The chemical problem at this site is to cover exposed hydrophobic side chains while satisfying the charged and polar groups right beside them, on a surface that spans both strands and a helix. The target is the UPF0250 protein KDF62_15065 from Pseudomonadota, and the binder is an antibody Fv. All structures and binding effects here are computed predictions, not measurements.

Target sequence: MHEESIIEYPCDFPIKIMGKAEQDFARVALGIVKHHAPDFDEATMEIRASKGGNYLSITCTIRATSRRQLDQLYCALTEHPMVSVVL

Starting Fv: VH: QVQLVQSGAEVKKPGSSVKVSCKASGGTFSYAIISWVRQAPGQGLEYLGYIKVKPGYANYNEKFKGRVTITADKSTSTAYMELSSLRSEDTAVYYCARPERLGRYGAWSIGVWGQGTMVTVSS VL: DVVMTQSPLSLPVTLGQPASISCRSSQSVDFDGEADFLNWFQQRPGQSPRRLIYKASTRSSGVPDRFSGSGSGTDFTLKISRVEAEDVGVYYCMQDLFEPSTFGQGTKLEIK

The predicted pose of the binder on its target:
């Protein structure tokens, strides 16, 4: 709680989502993000490949409105089979 | 306050299977990722695989060539690891482990460990 | 698989003196400059492993501050500023960026 309680809402909150470089990964991650943050502008999504090309890193900066929203989004991303890591 | 309690020690014959249980308490099981790690006597730690409980998605270390199966039962908050076609070199302590908490770093970090289950494969 | 190499494998230390354990990975375990996916575990005799450090330098809850982790990329160090009797055991580094997760060979710490 204390480590996470330094976040004041609303805020711009960058979320990094890493998964295997499969055809649908970015679309799947974007869908989950927009479900939990409907105001997210997909034009601002950043995509990078790992050095070996086996992983994609997607950065979505959302307008976070509560800890509950972030926890729900984090859980939804983490549970998806295509997602390896969420930072 | 998350705790993982594993089933008791087992003695098995070569060629048989073993199924080790890992009961979770003190946390949200449905969002958990449960990992399995083993340790042969006097040796280091070896990663077997994991399960994302909610979707039932499991991922395995290729070294076990389809001999390992990891499952979970949400109604009992219990994960299982089954190892088939047992050999003497499968003699080890088998551990389950999971992240300590829900959070941005929880999914990729092992924090809480079960007490271990000794599996002995005797010829 | 990513190979994790620990040094030394056996570490006798005088009680109250510092100890240092090195871990080197065959590939960088850095995620886009944001975090190093490097963990340290302690296994006391007859016990389950216990996480000491994650993200290379972050102490787990309840871990004494005499334990510290440092390093980045491929080279990491675990330090114990003053070894106590309860620190006897085997220490493992682990990377969890690349599948499968892999452990170092372990470093056995003993009081001499």
């Amino acid at each position: 709680m204390h480590e996470e309680s330094i976040i004041e809402y609303p805020c711009d909150f960058p979320i990094k989502i890493m998964g295997k470089a499969e055809q649908d990964f970015a679309r799947v991650a974007l869908g989950i993000v927009k479900h939990h943050a409907p105001d997210f502008d997909e034009a601002t999504m950043e995509i990078r490949a790992s050095k070996g090309g086996n992983y994609l890193s997607i950065t979505c900066t959302i307008r976070a409105t509560s800890r509950r929203q972030l926890d729900q989004l984090y859980c939804a991303l983490t549970e998806h089979p295509m997602v390896s890591v969420v930072l | 306050q998350v705790q993982l309690v594993q089933s008791g020690a087992e003695v098995k014959k070569p060629g048989s299977s073993v199924k080790v249980s890992c009961k979770a308490s003190g946390g949200t099981f449905s969002y958990a990722i449960i990992s399995w790690v083993r340790q042969a006597p006097g040796q280091g730690l070896e990663y077997l695989g994991y399960i994302k409980v909610k979707p039932g998605y499991a991922n395995y270390n290729e070294k076990f060539k389809g001999r390992v199966t990891i499952t979970a039962d949400k109604s009992t908050s219990t994960a299982y690891m089954e190892l088939s076609s047992l050999r003497s070199e499968d003699t080890a302590v088998y551990y389950c482990a999971r992240p300590e908490r829900l959070g941005r770093y929880g999914a990729w970090s092992i924090g809480v460990w079960g007490q271990g289950t000794m599996v002995t494969v005797s010829s | 698989d990513v190979v994790m190499t620990q040094s030394p494998l056996s570490l006798p230390v005088t009680l109250g003196q510092p100890a240092s354990i090195s871990c080197r990975s065959s590939q960088s375990v850095d995620f886009d400059g944001e975090a190093d996916f490097l963990n340290w575990f302690q296994q006391r005799p007859g016990q389950s492993p216990r996480r000491l450090i994650y993200k290379a330098s972050t102490r787990s809850s309840g871990v004494p501050d005499r334990f510290s982790g440092s390093g980045s990329g491929t080279d990491f160090t675990l330090k114990i500023s003053r070894v106590e009797a309860e620190d006897v055991g085997v220490y493992y580094c682990m990377q969890d960026l690349f599948e499968p997760s892999t452990f170092g060979q372990g470093t056995k710490l003993e009081i001499k």

HC and LC mark the binder's heavy- and light-chain residues, numbered sequentially along each chain. Each mutant is compared with the parent, meaning the best design up to that point.

The first mutant is HC Arg101Lys + LC Phe31Tyr. The arginine, in CDR-H3, has no steady target contact, while the CDR-L1 phenylalanine rests on the target's strand residues Lys16, Met18 and Leu87. The pair is expected to give a weaker binder. No reliable binding geometry emerges. Burying a hydroxyl against that largely nonpolar patch could be costly, but the two substitutions cannot be judged separately.

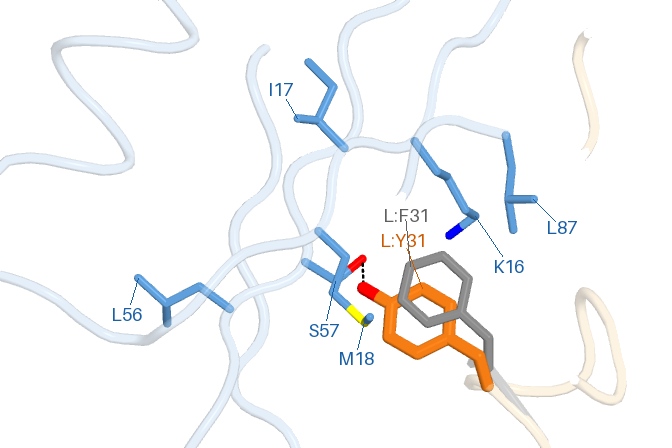
LC Phe31Tyr, with the old side chain gray, the new one orange, and target residues including Lys16, Met18 and Leu87 blue. In every panel, a dashed line is a polar contact in that particular model; the text follows the consensus of the predictions, so the two can differ.

HC Lys54Ser + LC Glu34Phe changes two charged residues: the CDR-H2 lysine forms a salt bridge with target Glu79, and the CDR-L1 glutamate forms one with target Lys16. The calculation strongly disfavors this mutant and cannot place it with confidence. Neither replacement carries a charge, so losing both ion pairs is a plausible cause.

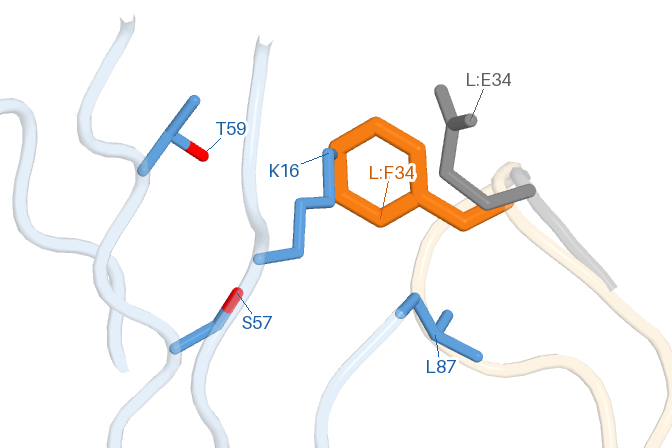
LC Glu34Phe with target Lys16, Ser57, Thr59 and Leu87.

In HC Tyr57Trp + LC Glu34Asp, the CDR-H2 ring lying against target Pro81 grows, and the acid paired with target Lys16 shortens. Together they are predicted to be damaging. The model is too uncertain to show new contacts; the bulkier ring, the shorter reach or both could be responsible.

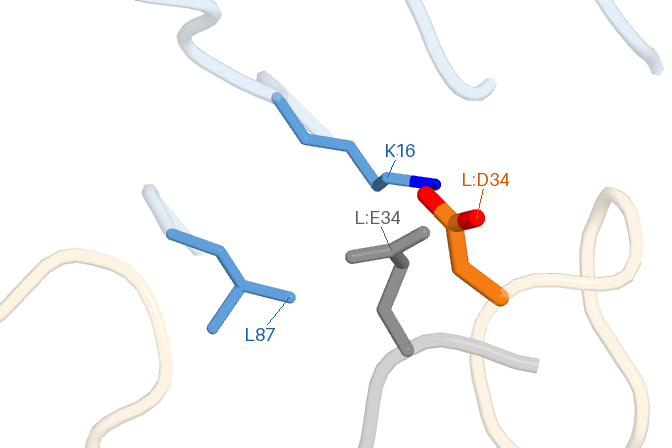
LC Glu34Asp beside target Lys16 and Leu87.

HC Ile33Gln puts a polar amide in CDR-H1, where isoleucine only grazes target Thr78. Predicted binding is about the same, and the parent stays. The glutamine finds no steady partner, the binder shifts, and HC Arg104 loses its contact with target Leu87. The isoleucine's light touch probably contributes little.

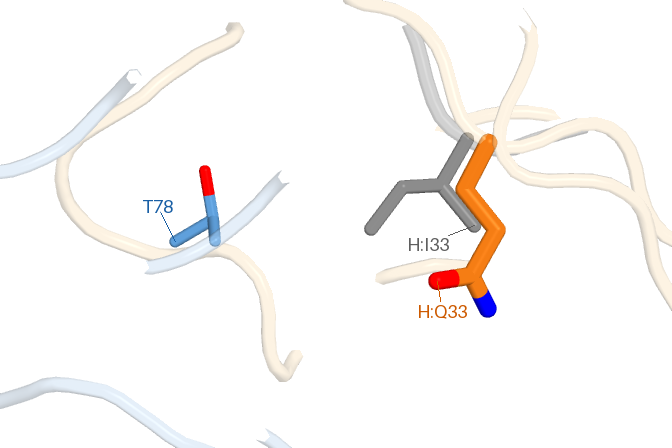
HC Ile33Gln next to target Thr78.

HC Ala32Ser + LC Glu34Phe alters a CDR-H1 alanine with no steady target contact, along with the glutamate that pairs with target Lys16. This combination is disfavored by the calculation, and its placement is unresolved. Both mutants containing LC Glu34Phe fare poorly, which suggests that the lysine prefers an acidic neighbor, although neither tests the substitution alone.

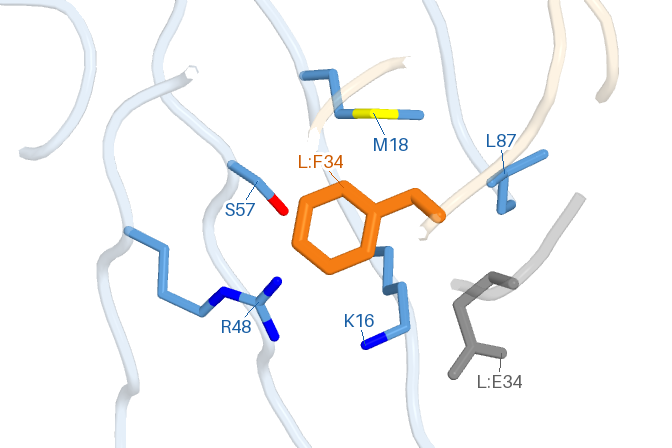
LC Glu34Phe among target Lys16, Met18, Arg48, Ser57 and Leu87.

HC Gly106Tyr adds a large ring at a CDR-H3 position that makes no steady contact. It is predicted to be tolerated, without enough benefit to be kept. The tyrosine brushes target Tyr74 and Val86, while HC Arg104 comes off target Leu87 and LC Phe31 off target Lys16. Small gains and losses may cancel.

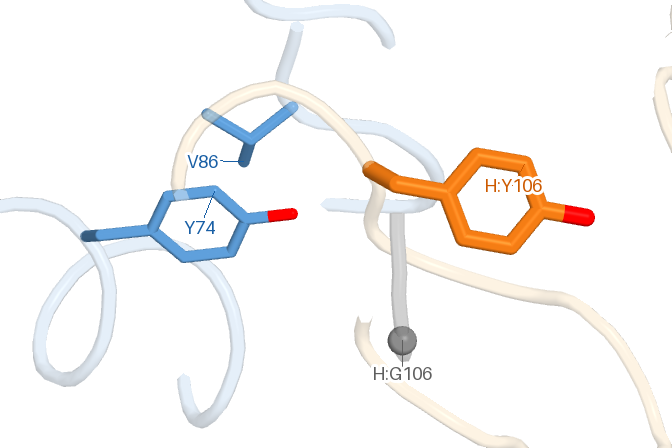
HC Gly106Tyr with target Tyr74 and Val86.

Next door, HC Tyr105Leu replaces a ring that skims target Tyr74, Val86 and Leu87. The calculation has no real preference, so tyrosine remains. The binder repositions and leucine makes no lasting contact, suggesting that this parent depends little on the ring.

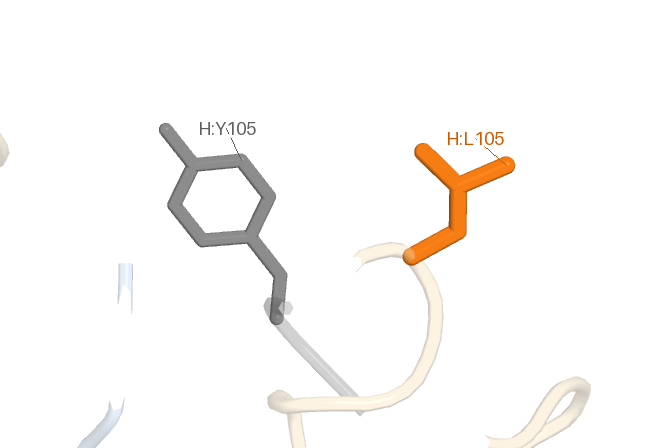
HC Tyr105Leu, with no target residue near enough to draw.

HC Lys52His concerns a CDR-H2 lysine that lies against target Glu79 and hydrogen-bonds to the backbone of target Thr78, His80 and Val83. The mutant is expected to be a weaker binder, with no trustworthy model of its complex. Where the target helix gives way to a loop, an ammonium group can donate to several carbonyls at once. Histidine, shorter and mostly neutral, probably cannot do the same.

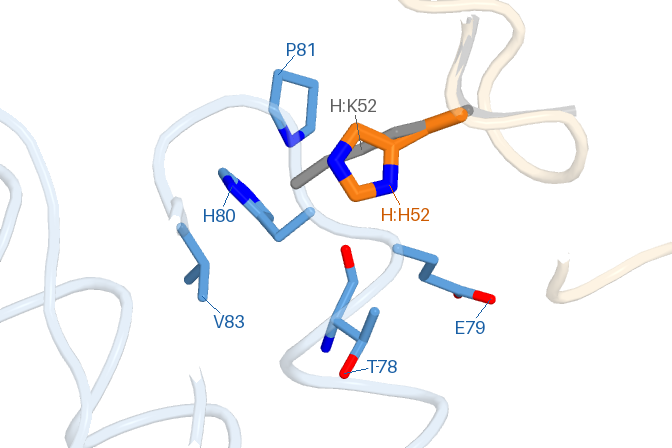
HC Lys52His with target Thr78, Glu79, His80, Pro81 and Val83.

HC Trp108Leu trims a CDR-H3 side chain in marginal contact with target Val85. The predicted effect is neutral, and tryptophan is retained. Leucine has no steady partner. Elsewhere, LC Glu99 gains a backbone hydrogen bond with target Tyr55, while HC Tyr31 leaves target Cys75 and HC Arg104 leaves target Leu87. The indole appears dispensable in this parent.

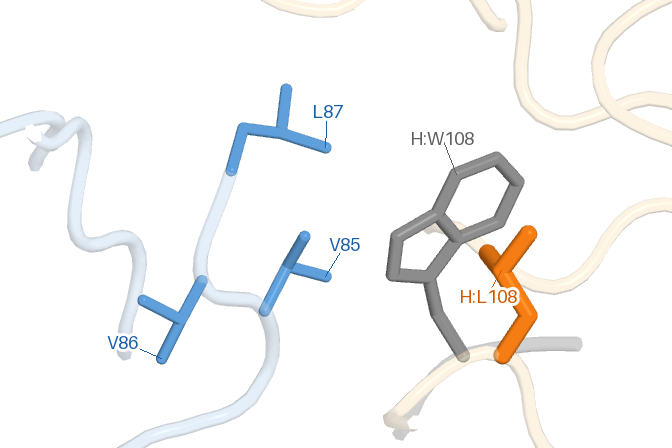
HC Trp108Leu near target Val85, Val86 and Leu87.

With HC Tyr105Asp, a small acid replaces the ring that lightly touches target Tyr74, Val86 and Leu87. Binding is expected to be essentially unchanged, so the parent stands. Aspartate does not engage the target; as the binder shifts, HC Tyr31 meets target Glu79 and HC Arg104 loses target Leu87. Tolerance of both leucine and aspartate points to a permissive position.

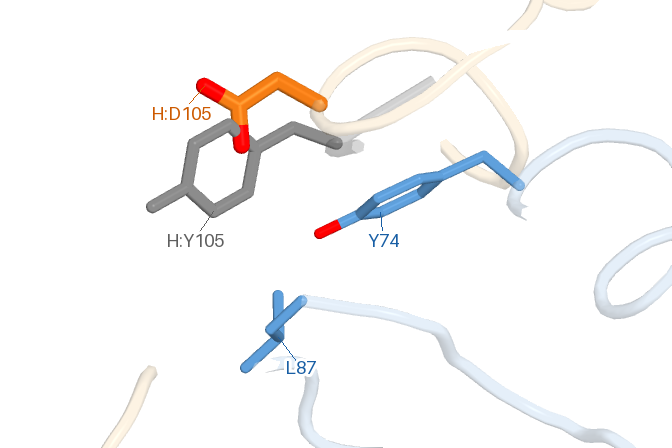
HC Tyr105Asp with target Tyr74 and Leu87.

HC Arg104Tyr changes a CDR-H3 residue that lies against target Phe13, Tyr74 and Leu87 and makes a backbone hydrogen bond with that tyrosine. The calculation rates it level with the parent, and it is not adopted. In a shifted complex, the new ring contacts target Ile7, Phe13, Leu70 and Tyr74, the backbone hydrogen bond goes to target Asp71, and HC Tyr105 reaches target Arg67. One packing arrangement seems to substitute for another.

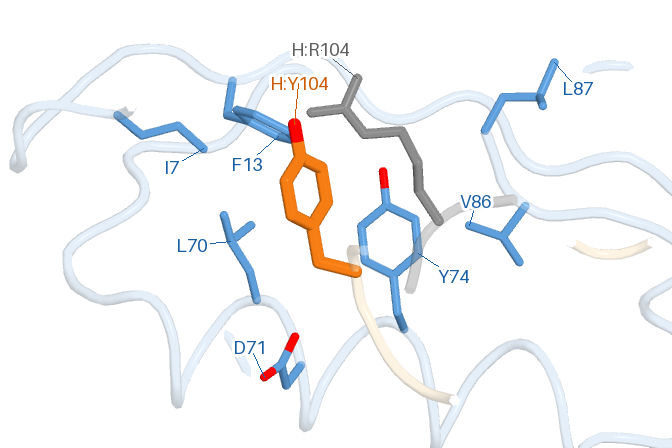
HC Arg104Tyr among target residues including Ile7, Phe13, Leu70, Asp71 and Tyr74.

HC Lys52Gln offers a neutral amide in place of the lysine bonded to the backbone of target Thr78, His80 and Val83. The substitution is predicted to be damaging, and its contacts cannot be assigned reliably. Glutamine and histidine can both donate hydrogen bonds, so lysine's charge and reach are likely what matter.

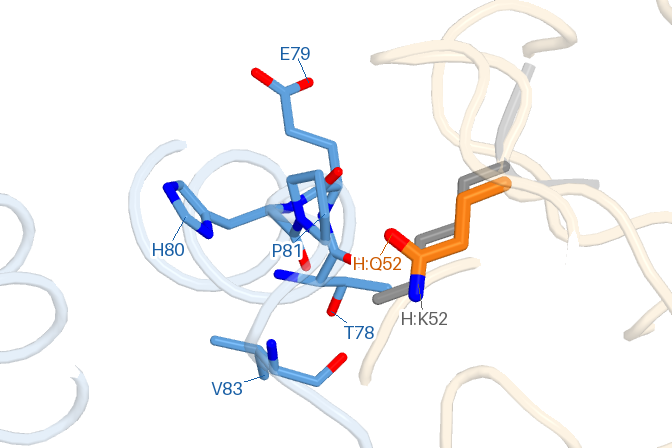
HC Lys52Gln beside target Thr78, Glu79, His80, Pro81 and Val83.

LC Asp32Glu adds one methylene to a CDR-L1 acid that hydrogen-bonds to target Ser57. This mutant is expected to be a stronger binder and becomes the parent. Glutamate keeps that bond, forms a salt bridge with target Arg48, and gains packing and a backbone hydrogen bond with target Lys16, although HC Tyr31 loses target Cys75. The extra length apparently brings the same charge within reach of the basic residues on the strands.

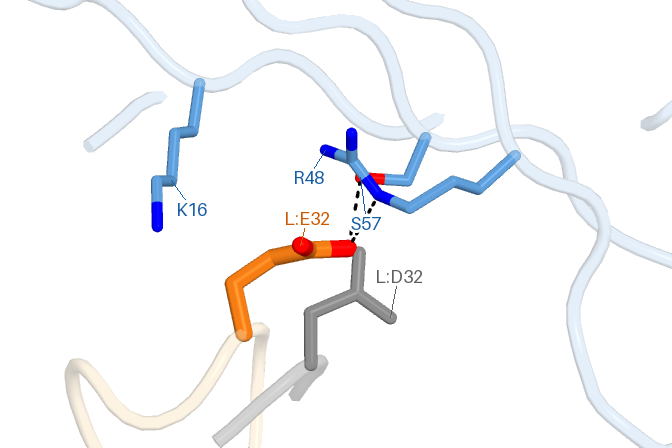
LC Asp32Glu with target Lys16, Arg48 and Ser57.

HC Lys52Tyr + LC Glu99Trp exchanges two charges for aromatics. The lysine holds the target backbone at the helix end, while the CDR-L3 glutamate pairs with target Lys20 and, in this parent, has a backbone hydrogen bond with target Tyr55. A much weaker binder is predicted, with no dependable geometry. That fits the other replacements of HC Lys52, and losing the LC salt bridge may add to the cost.

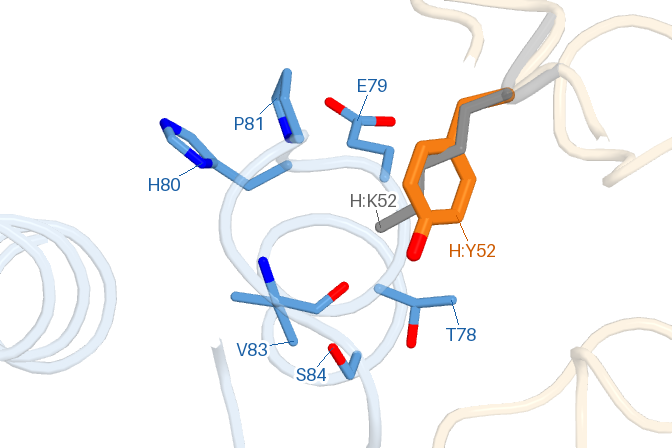
HC Lys52Tyr with target residues including Thr78, Glu79, His80 and Val83.

HC Gly103Val introduces a branched side chain where CDR-H3 just reaches target Tyr74. It is predicted to be tolerated but no better, and glycine stays. Valine settles against target Asp71, where a nonpolar group meeting an acid presumably gains little.

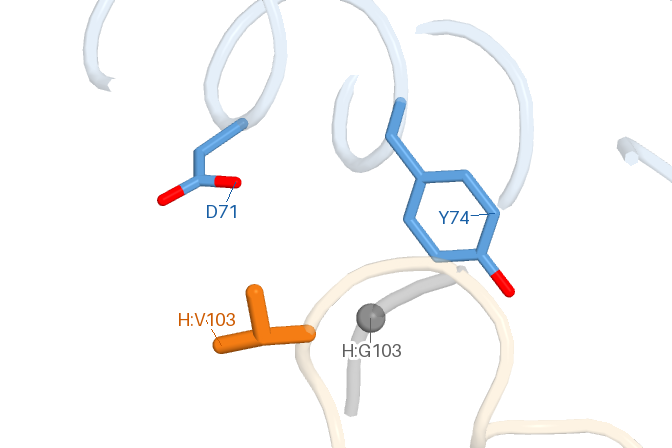
HC Gly103Val near target Asp71 and Tyr74.

LC Phe31Thr puts a small polar residue in place of the ring that now covers target Lys16, Met18, Val85 and Leu87. It is heavily disfavored by the calculation. No convincing complex is available to inspect, but threonine is probably too small to cover that patch. As a single substitution, it ties the predicted loss directly to this position.

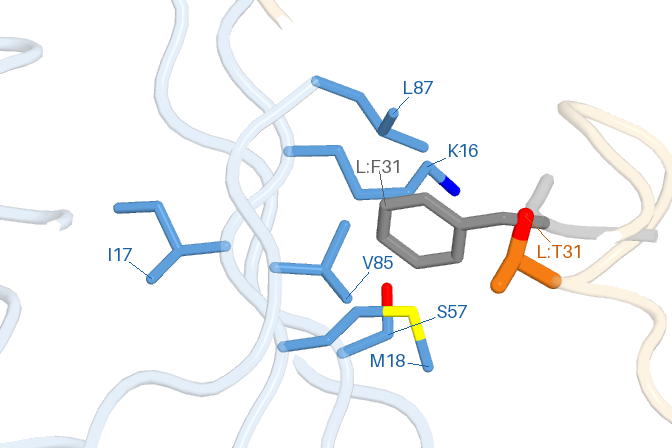
LC Phe31Thr facing target residues including Lys16, Met18, Val85 and Leu87.

HC Tyr31Arg changes a CDR-H1 ring that, in this parent, only grazes target Glu79. The substitution is predicted to be advantageous and is carried forward. Arginine lies along that glutamate and forms a salt bridge with it, the likeliest source of the gain. In addition, HC Pro55 meets target Pro81, and HC Tyr105 contacts target Ile7 and hydrogen-bonds to the backbone of target Arg67. LC Glu34 loses a contact with target Leu87.

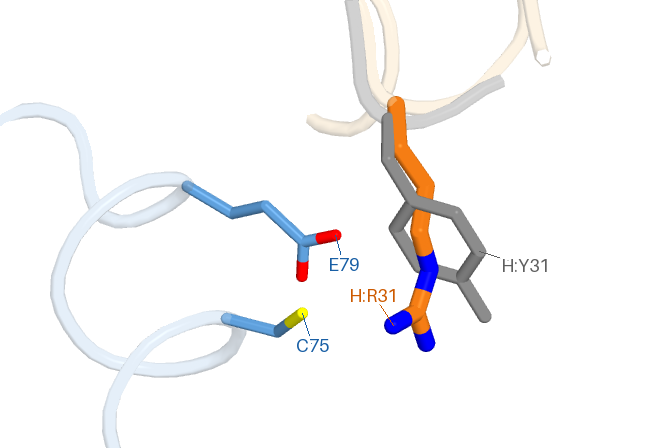
HC Tyr31Arg with target Cys75 and Glu79.

HC Gly106Ala + LC Glu34Asp adds a methyl at a CDR-H3 position without steady contacts and shortens an acid that now touches target Lys16 without a salt bridge. The calculation favors the pair, which becomes the parent. The binder shifts, aspartate forms the salt bridge, and alanine lightly touches target Thr78. HC Arg31 gains a hydrogen bond to target Gln72, HC Pro55 meets target Glu79, and HC Arg101 pairs with target Glu4. HC Arg104 moves away from the like charge of target Arg67, and HC Tyr105 leaves target Ile7.

Better charge pairing may explain the result, but neither substitution can take the credit alone. LC Glu34Asp also appears in the disfavored mutant with HC Tyr57Trp, so the accompanying substitution or the parent evidently matters.

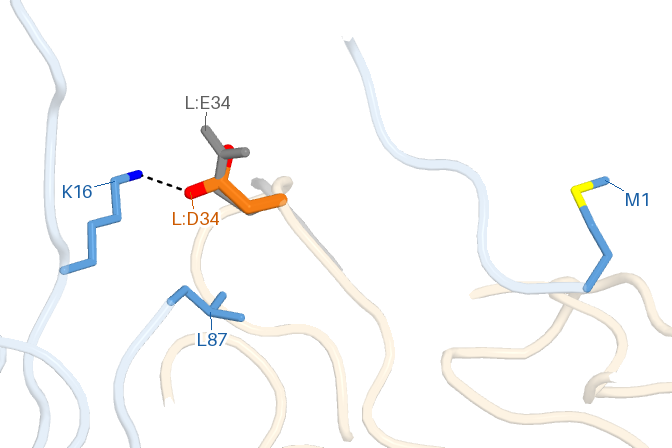
LC Glu34Asp with target Met1, Lys16 and Leu87.

The best design overall carries HC Tyr31Arg + HC Gly106Ala + LC Asp32Glu + LC Glu34Asp. It is expected to be a far stronger binder than the starting Fv, though its interface is modelled with only moderate confidence.

Its sequence: VH: QVQLVQSGAEVKKPGSSVKVSCKASGGTFSRAIISWVRQAPGQGLEYLGYIKVKPGYANYNEKFKGRVTITADKSTSTAYMELSSLRSEDTAVYYCARPERLGRYAAWSIGVWGQGTMVTVSS VL: DVVMTQSPLSLPVTLGQPASISCRSSQSVDFEGDADFLNWFQQRPGQSPRRLIYKASTRSSGVPDRFSGSGSGTDFTLKISRVEAEDVGVYYCMQDLFEPSTFGQGTKLEIK

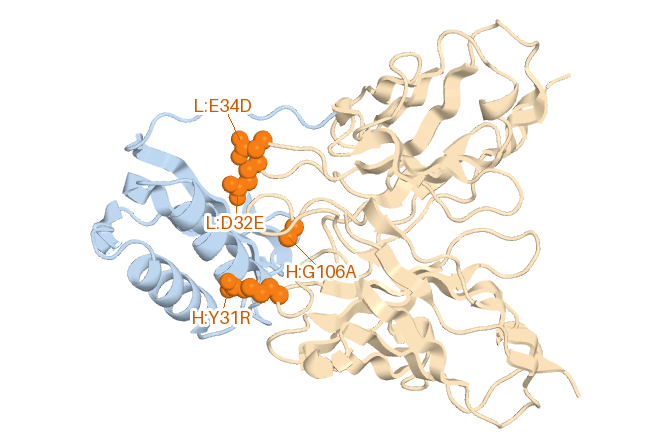
The whole final complex, with the target pale blue, the binder pale orange, and side chains that differ from the start as orange spheres.

On the target's strands, the predictions favor an aromatic cover bordered by acids. LC Phe31 lies over target Lys16, Met18, Val85 and Leu87, supported by LC Phe37 and LC Leu97, which are not varied here. Glutamate at LC 32 has the length to reach target Arg48 as well as Lys16, and an acid at LC 34, aspartate in the best design, also pairs with that lysine.

At the end of the target helix, the predictions favor positive charge. HC Lys52 bonds to the backbone and is preferred over every replacement tried, while HC Arg31 and HC Lys54 pair with target Glu79. HC Pro55 and HC Tyr57 cover target Pro81 alongside. CDR-H3 is more forgiving: the single substitutions at HC 103 to 106 and HC 108 leave predicted binding about the same, even when they add contacts.

The calculations argue against replacing HC Lys52 or shrinking LC Phe31 to a small polar residue. They also caution against trading salt-bridging residues for neutral or aromatic ones, though that evidence comes only from paired substitutions.